# Designing a minibinder against gluconokinase

The target is gluconokinase from Planctobacterium marinum.

Target sequence: MKRLYVVMGVSGCGKSTLGQLLAQRLTAPFLDADDYHSEAAKALMRKGIGLNDVMRAPWFDRLEQAIKSQPESSIVLACSALSKNHRQRIRAMASEVRFLLLEVAPDLLSSRLENRQQHFANTSLLKSQLSTFEYPENENDVLPFDGAGESAILIEHVIDTLERHNVCC

Starting binder: SKKMEERKKELEKLYEEVDEYLKQLEESYDKETKKELLKTFREIMSIMRKMGATFKDWRRGYKILAEILEFQ

Predicted complex (target, then binder):
Amino acid sequence: MKRLYVVMGVSGCGKSTLGQLLAQRLTAPFLDADDYHSEAAKALMRKGIGLNDVMRAPWFDRLEQAIKSQPESSIVLACSALSKNHRQRIRAMASEVRFLLLEVAPDLLSSRLENRQQHFANTSLLKSQLSTFEYPENENDVLPFDGAGESAILIEHVIDTLERHNVCC
Amino acid sequence: SKKMEERKKELEKLYEEVDEYLKQLEESYDKETKKELLKTFREIMSIMRKMGATFKDWRRGYKILAEILEFQ
């Protein structure tokens, strides 16, 4: 029986940071879904170009194979998982899946636009992600968290919440 | 309470302002109108926090932000 903890949210919300902390606390391996993209796909994303479903299909297959090859019973994955279709595909990868949604408040996202370090590429990618984002209404396996806080405080809140829902140990 | 009802009325007015700014921008882009839209959007989020908004309440905010990003 394999349990998958998926840290999800828009790019830059802190998925990798929280995911690594959670993996340490659970004594579980950490996987970053972005590591399983082809170099061609990574180049497009660096240009702010979103991937289509044809490009995502082999990426999901590589990710699933990596997850199933892990000997550990629990695995932490960082993955945007913004569409219902993507979340449904991820649910097929393990016996039990829990999504941990890092929510970044809309006004924080707007203030990041005023910091003009990464121009049209970042704006185009964020617009694509917000347009793709299907908020997980009536999805019982999704737990939301405020992604704006400090990681050290957030990880304790995540652990406490997982314990209350009997999805930890 | 009475403060909660006053905030709901204020939110309704501010959402109407957002809709008007978006209409103006759709007709003709104006940098100052976009700045005012962003300011009004932030005011909405501030009031929602005072009302105890949860992550479920952010859906409309994400939709508005996506519309704002149309105007670059």
């Amino acid at each position: 029986m394999k349990r998958l903890y998926v840290v999800m949210g828009v790019s830059g919300c802190g998925k990798s940071t929280l995911g690594q902390l959670l993996a340490q606390r659970l004594t579980a391996p950490f996987l970053d879904a972005d590591d399983y993209h082809s170099e061609a796909a990574k180049a497009l994303m660096r240009k702010g170009i979103g991937l289509n479903d044809v490009m995502r299909a082999p990426w999901f297959d590589r990710l699933e194979q990596a997850i199933k090859s892990q000997p550990e019973s629990s695995i932490v994955l960082a993955c945007s998982a913004l569409s219902k279709n993507h979340r449904q595909r991820i649910r097929a990868m393990a016996s039990e899946v829990r999504f941990l949604l890092l929510e970044v408040a809309p006004d924080l996202l707007s203030s990041r636009l005023e910091n003009r370090q990464q121009h049209f590429a970042n704006t185009s990618l964020l617009k694509s992600q917000l347009s793709t984002f299907e908020y997980p209404e009536n999805e019982n396996d999704v737990l939301p968290f405020d992604g704006a806080g400090e990681s050290a405080i957030l990880i304790e809140h995540v652990i406490d919440t997982l314990e209350r829902h009997n999805v930890c140990c | 309470s009475k403060k909660m009802e006053e905030r709901k009325k204020e939110l309704e007015k501010l959402y109407e302002e957002v809709d008007e700014y978006l209409k103006q921008l759709e007709e003709s882009y104006d940098k100052e109108t976009k700045k005012e839209l962003l300011k009004t959007f932030r005011e909405i989020m501030s009031i929602m926090r005072k009302m105890g908004a949860t992550f479920k309440d952010w859906r409309r905010g994400y939709k508005i932000l996506a519309e704002i990003l149309e105007f670059q």

All structures and binding effects here are computed predictions, not measurements, and may be mistaken.

## Step 1

What do Lys56Leu and Tyr62Gln do in the binder's third helix?

Result: They are expected to reduce affinity relative to the parent sequence, the best design so far, which stays unchanged. Lys56 only grazes target Tyr135, but Tyr62 packs against target Pro106, Leu109 and Leu130 and hydrogen-bonds to the Val104 backbone. The variant has no reliable pose. Losing the ring is a plausible cause, though the two effects cannot be separated.

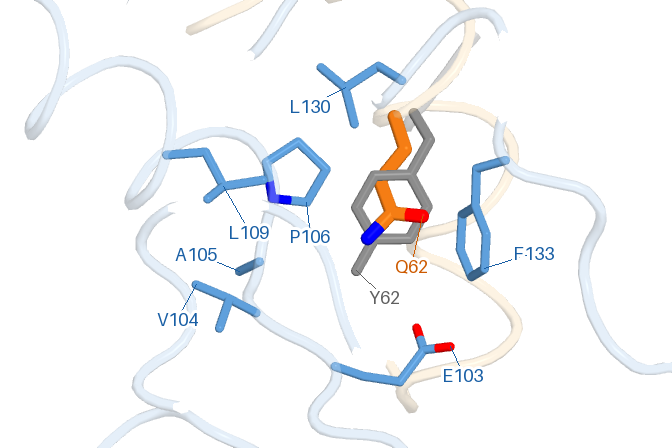
Tyr62Gln near target Val104, Pro106 and Leu130, with the old side chain gray, the new one orange and target residues blue. Here and below, any dashes link polar atoms that lie close in one sampled model; a bond that most other predictions lack is treated as absent in the text.

## Step 2

How does Leu69Ala, late in helix 3, affect binding?

Result: Affinity is expected to fall, so Leu69 stays. Leucine rests against target Leu113, Thr123, Leu126 and Lys127, while the alanine variant cannot be placed confidently. A methyl group is probably too short to cover this surface.

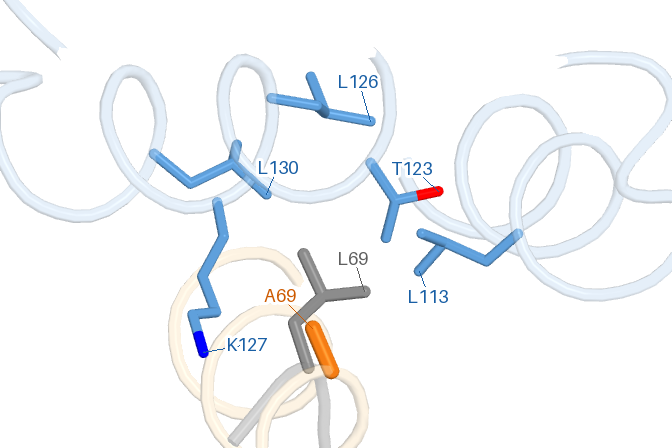
Leu69Ala beside target Leu113, Thr123, Leu126 and Lys127.

## Step 3

What follows from Leu65Ser and Glu70Lys, both in helix 3?

Result: The pair is expected to reduce affinity and is dropped. Leu65 packs on target Leu109, Ser110 and Leu130, and Glu70 forms a salt bridge with target Lys127. No convincing complex emerges. Either the lost nonpolar bulk or the new pairing of positive charges could be responsible.

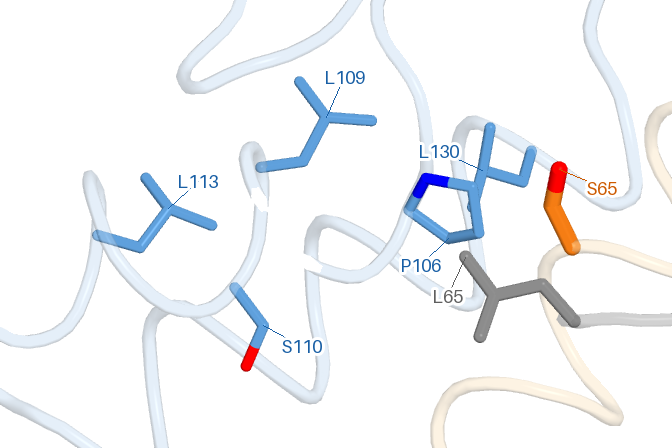
Leu65Ser with target Leu109, Ser110 and Leu130.

## Step 4

What about Tyr62Phe together with Gln72Phe at the binder's tail?

Result: Affinity is expected to stay about the same, and the parent sequence is retained. Phe62 still meets target Pro106 and Leu130 but loses Leu109 and, lacking a hydroxyl, the bond to Val104. Gln72 only brushes the target, whereas Phe72 packs on its Leu113, Glu114 and Thr123. Gains at the tail may offset losses at position 62.

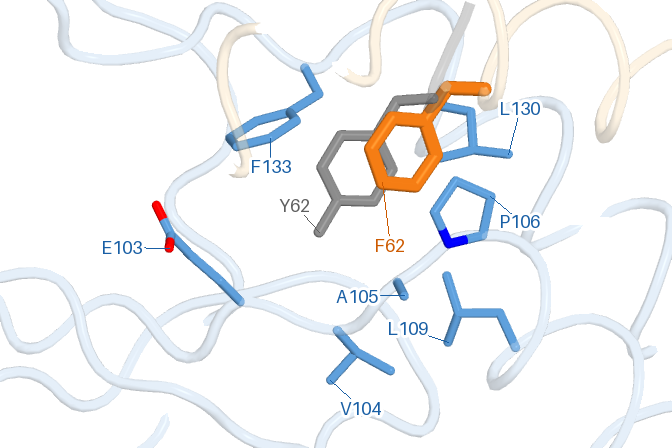
Tyr62Phe among target Val104, Pro106, Leu109 and Leu130.

## Step 5

How does the binder respond to Phe41Ile in helix 2 with Tyr62Leu?

Result: A reduction in affinity is expected, and neither is kept. Both original rings lie against target Pro106, with Phe41 also touching Asp107. The variant's placement is uncertain. Flat rings stack well on proline, so branched side chains may be poor substitutes at one or both sites.

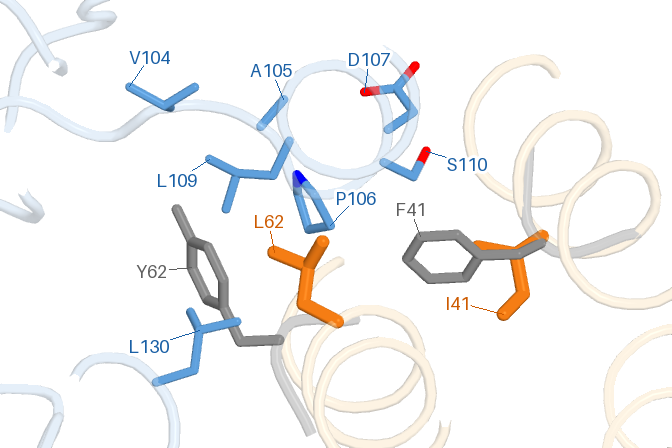
Tyr62Leu and Phe41Ile, overlaid on the parent's pose, around target Pro106, Asp107 and Leu109.

## Step 6

What happens with Arg42His in helix 2 and Arg59Met in helix 3?

Result: These replacements are expected to enhance affinity, and both enter the parent sequence. Position 42 trades a salt bridge with target Glu114 for packing on Asp107. Position 59 gives up its bridge to target Glu137, and methionine lies against Phe133 and Tyr135. Binder Lys56 takes over the Glu137 bridge, while binder Phe55 gains target Leu101. Methionine plausibly suits the aromatic patch, but neither replacement can be credited alone.

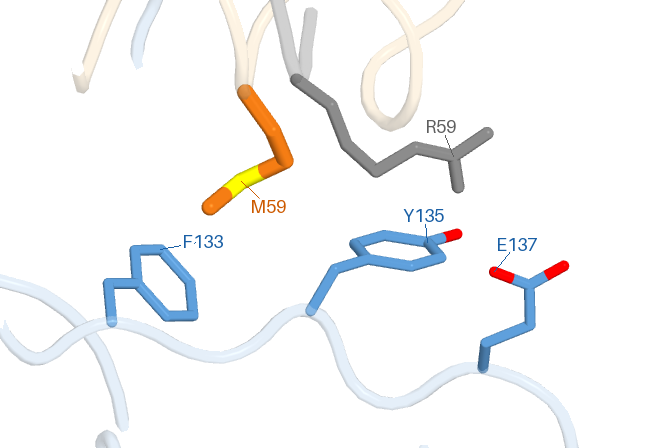
Arg59Met beside target Phe133, Tyr135 and Glu137.

## Step 7

Does Gln72Met, at the last residue, make a difference?

Result: It is expected to enhance affinity and is carried forward. Gln72 has no steady partner, and Met72 merely grazes target Phe120, while binder Leu65 gains contact with target Pro106. These modest changes do not fully explain the benefit.

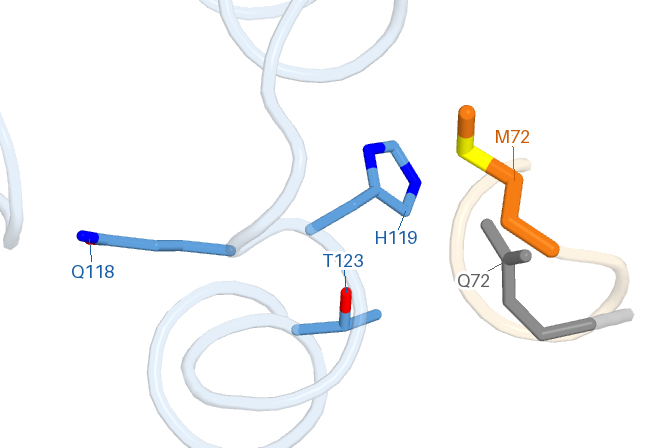
Gln72Met near target Gln118, His119 and Thr123.

## Step 8

What comes of Leu69Phe in helix 3?

Result: Affinity is expected to drop sharply, so leucine remains. The ring keeps target Thr123 but leaves Leu126 and Lys127 for Ser110, Leu113 and Glu114. With alanine also disfavored, this site seems to need leucine's intermediate size and shape.

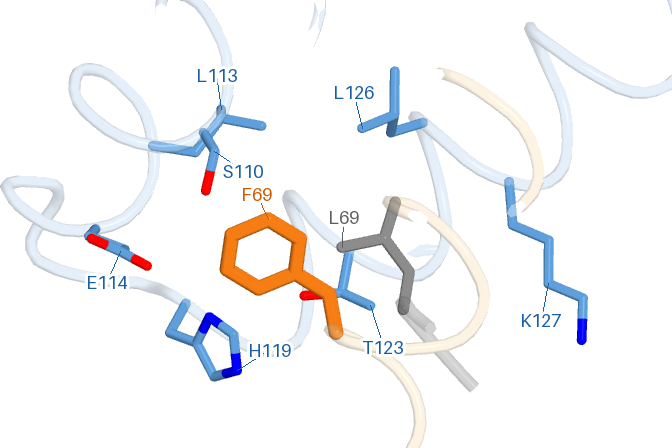
Leu69Phe amid target Ser110, Leu113, Thr123, Leu126 and Lys127.

## Step 9

What is the effect of Met45Trp in helix 2 and Ala66Trp in helix 3?

Result: Together they are expected to reduce affinity greatly and are discarded. Met45 sits against target Pro106 and Asp107, and Ala66 against Lys127 and Leu130. No dependable pose is found, perhaps because one or both sites lack room for tryptophan.

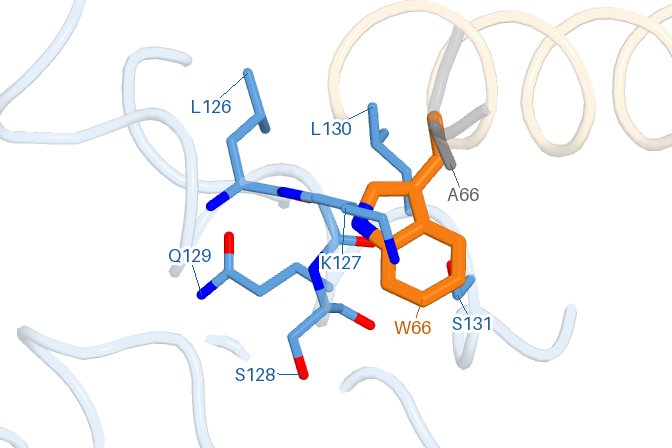
Ala66Trp, overlaid on the parent's pose, near target Lys127, Leu130 and Ser131.

## Step 10

How does Ala66His fare alongside Met72Gln?

Result: A large loss of affinity is expected, and the parent sequence stands. His66 touches target Lys127 and Leu130 just as alanine does, while Gln72 finds no stable contact. Binder Phe55 loses target Leu101, and binder Trp58 loses target Val104. Undoing step 7 probably contributes, and histidine may also nudge the helix out of place.

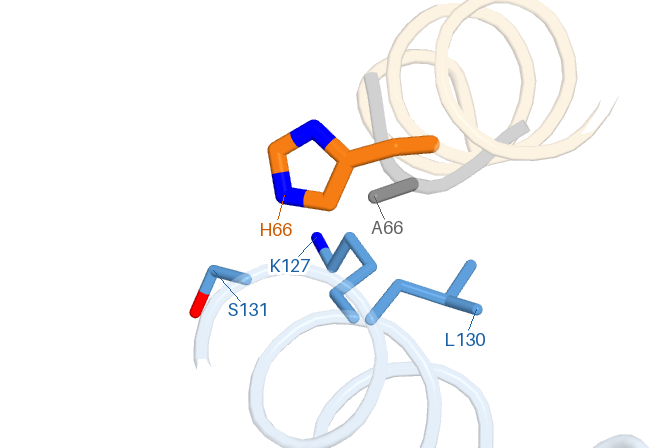
Ala66His next to target Lys127, Leu130 and Ser131.

## Step 11

What do Phe55Pro and Met59Arg do near the start of helix 3?

Result: They are expected to reduce affinity severely and are not adopted. Phe55 covers target Leu101, Glu103, Phe133 and Tyr135, and Met59 shares the last two. The variant lacks a credible pose. Since the starting binder docks with Arg59, suspicion falls more on proline, which removes the ring and constrains the backbone.

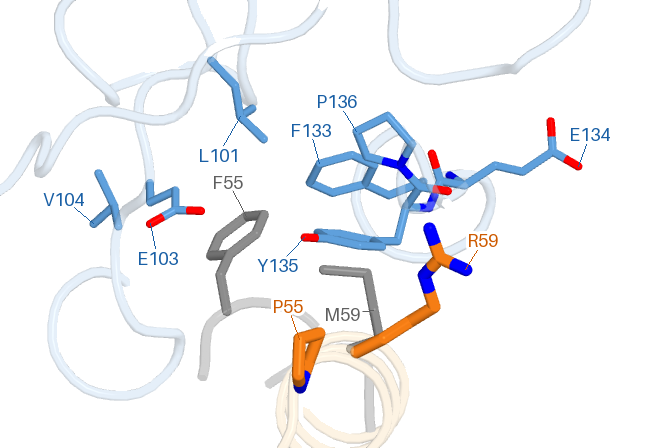
Phe55Pro and Met59Arg, overlaid on the parent's pose, by target Leu101, Phe133 and Tyr135.

## Step 12

What does Leu65Tyr change in the middle of helix 3?

Result: It is expected to reduce affinity substantially, so Leu65 stays. Tyrosine retains target Ser110 and Leu130 and reaches Leu126, but gives up Pro106 and Leu109. The longer, rigid side chain apparently fits this nonpolar spot less well.

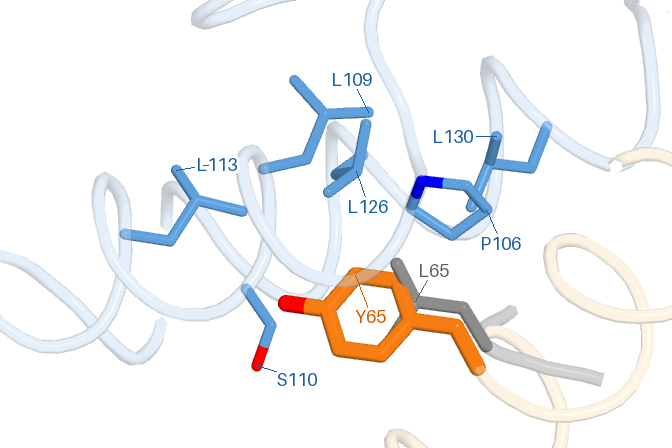
Leu65Tyr among target Pro106, Leu109, Leu126 and Leu130.

## Step 13

How do Lys63Phe and Ala66Asp in helix 3 affect the complex?

Result: Lower affinity is expected, and both are set aside. Lys63 skims target Leu130, while Phe63 has no lasting partner. Asp66 exchanges alanine's packing for a salt bridge and a backbone hydrogen bond with target Lys127. Meanwhile, binder Phe55, Met59 and Tyr62 lose target Leu101, Tyr135 and Phe133, respectively. The new polar contacts seem not to repay the lost packing.

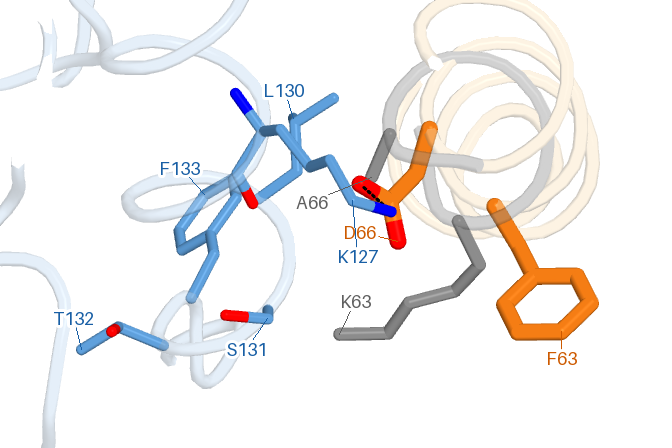
Ala66Asp and Lys63Phe near target Lys127, Leu130 and Phe133.

## Step 14

What follows from Arg7Leu in helix 1 and Met45Gly in helix 2?

Result: The pair is expected to enhance affinity greatly and joins the parent sequence. Position 7 has no steady target contact before or after. Gly45 abandons methionine's packing on target Pro106 and only grazes Asp107. Binder Phe41 now reaches target Ser110, and binder His42 packs on target Ser111 and hydrogen-bonds to Glu114, although binder Trp58 loses target Val104. Removing bulk may let helix 2 settle closer, but Leu7 could also contribute indirectly.

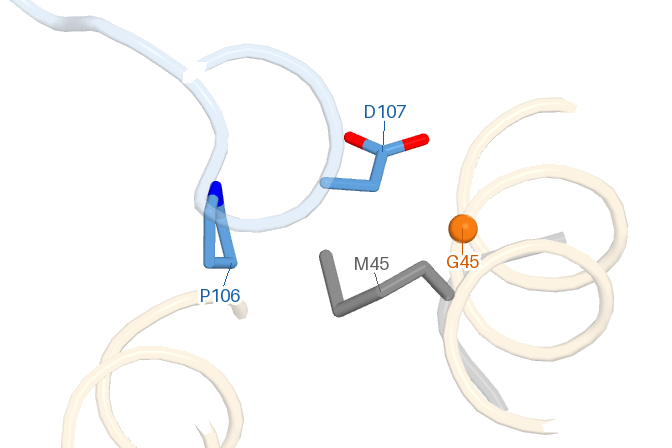
Met45Gly opposite target Pro106 and Asp107.

## Step 15

What happens with Phe55Ile and Tyr62Asp in helix 3?

Result: Affinity is expected to fall steeply, so both rings stay. Phe55 covers the target's Leu101 and Tyr135 patch, while Tyr62 spans Pro106, Leu109, Leu130 and Phe133. No trustworthy pose remains. Isoleucine offers less surface, and burying aspartate among nonpolar residues would probably be costly.

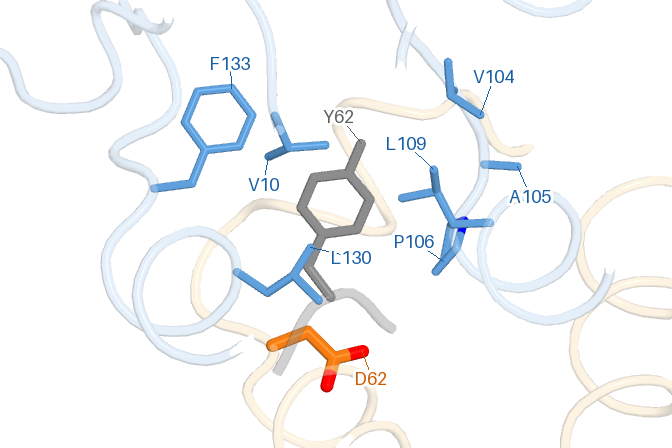
Tyr62Asp, overlaid on the parent's pose, among target Val104, Pro106, Leu109 and Leu130.

## Step 16

What about Phe41Arg in helix 2 with Phe55Arg in helix 3?

Result: They are expected to reduce affinity markedly and are left out. Phe41 packs on target Pro106, Asp107 and Ser110, and Phe55 on Leu101, Glu103, Phe133 and Tyr135. Each patch includes an acidic residue, yet the variant cannot be docked with confidence. Ring packing likely matters more than charge pairing at one or both sites.

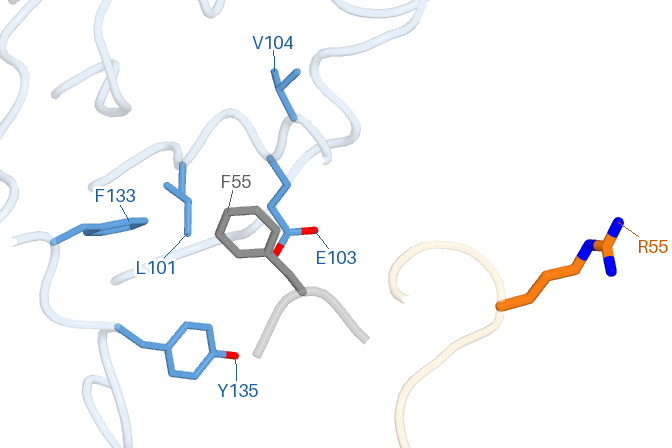
Phe55Arg, overlaid on the parent's pose, near target Leu101, Glu103, Phe133 and Tyr135.

## Step 17

How does Tyr62Phe behave with its helix 3 neighbor Leu65Ile?

Result: A large reduction in affinity is expected, and neither is retained. Both original residues pack on target Pro106, Leu109 and Leu130, and the variant has no well-defined pose. Phe62 cannot bond to the target's Val104 backbone, and isoleucine branches closer to the helix than leucine. Step 4 tolerates Phe62 in a different setting, so Ile65 or the combination may be responsible.

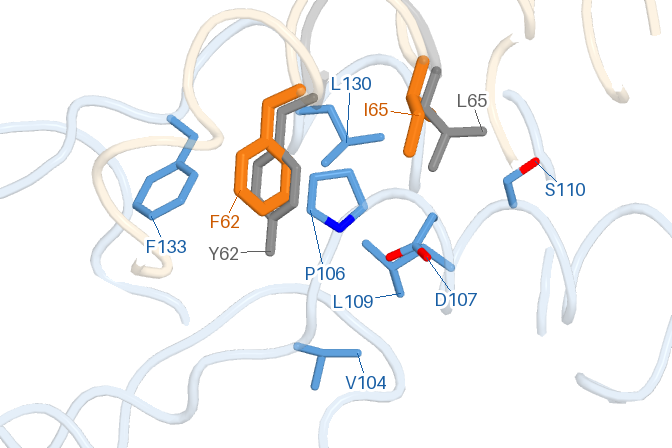
Tyr62Phe and Leu65Ile beside target Val104, Pro106, Leu109 and Leu130.

## Step 18

What is the effect of Leu38Val in helix 2?

Result: It is expected to reduce affinity considerably, so leucine is kept. Leu38 packs on target Glu114, which the shorter valine hardly reaches. Binder His42 loses its hydrogen bond to that glutamate, and binder Lys56 and Met72 lose packing on target Glu137 and Leu113, respectively. Leucine may help position the wider interface.

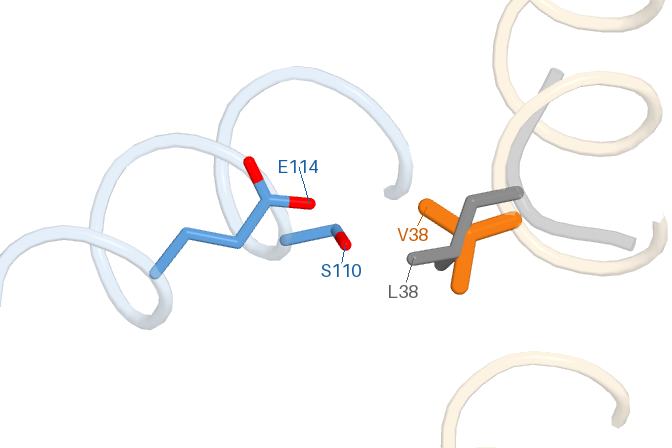
Leu38Val near target Ser110 and Glu114.

## The final design

The best design comes from step 14 and carries Arg7Leu, Arg42His, Met45Gly, Arg59Met and Gln72Met. It has a confidently modelled interface and is expected to bind much more strongly than the starting binder.

Final sequence: SKKMEELKKELEKLYEEVDEYLKQLEESYDKETKKELLKTFHEIGSIMRKMGATFKDWMRGYKILAEILEFM

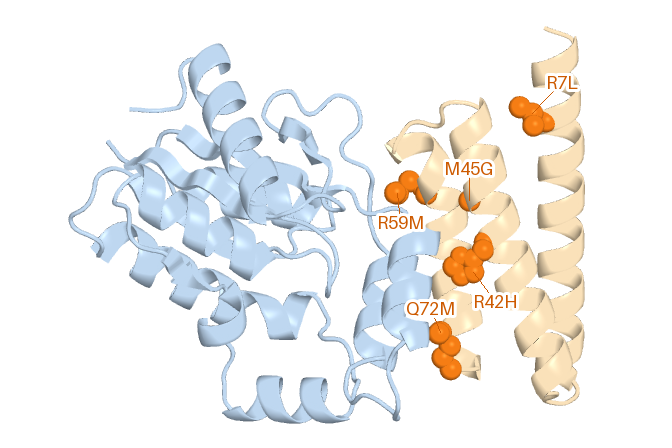
The final complex, with the target pale blue, the binder pale orange and side chains that differ from the start shown as orange spheres.

## What this target wants

The predictions favor closely fitted nonpolar side chains around target Pro106, Leu109 and Leu130. Binder Phe41, Trp58 and Tyr62 surround the proline, with the tyrosine also bonding to the target's Val104 backbone. Binder Phe55 and Met59 cover target Phe133 and Tyr135. Replacements made singly support leucine at binder positions 38, 65 and 69, and methionine over glutamine at 72.

Small residues appear preferable at binder positions 45 and 66, though that evidence comes from paired replacements. Around this core, binder His42 hydrogen-bonds to target Glu114, and binder Arg49, Lys56 and Glu70 form salt bridges with target Asp107, Glu137 and Lys127, respectively.

The predictions argue against removing the binder's rings at 41, 55 and 62, crowding positions 45 and 66, reshaping the fitted leucines, or giving up nonpolar packing simply to add a salt bridge.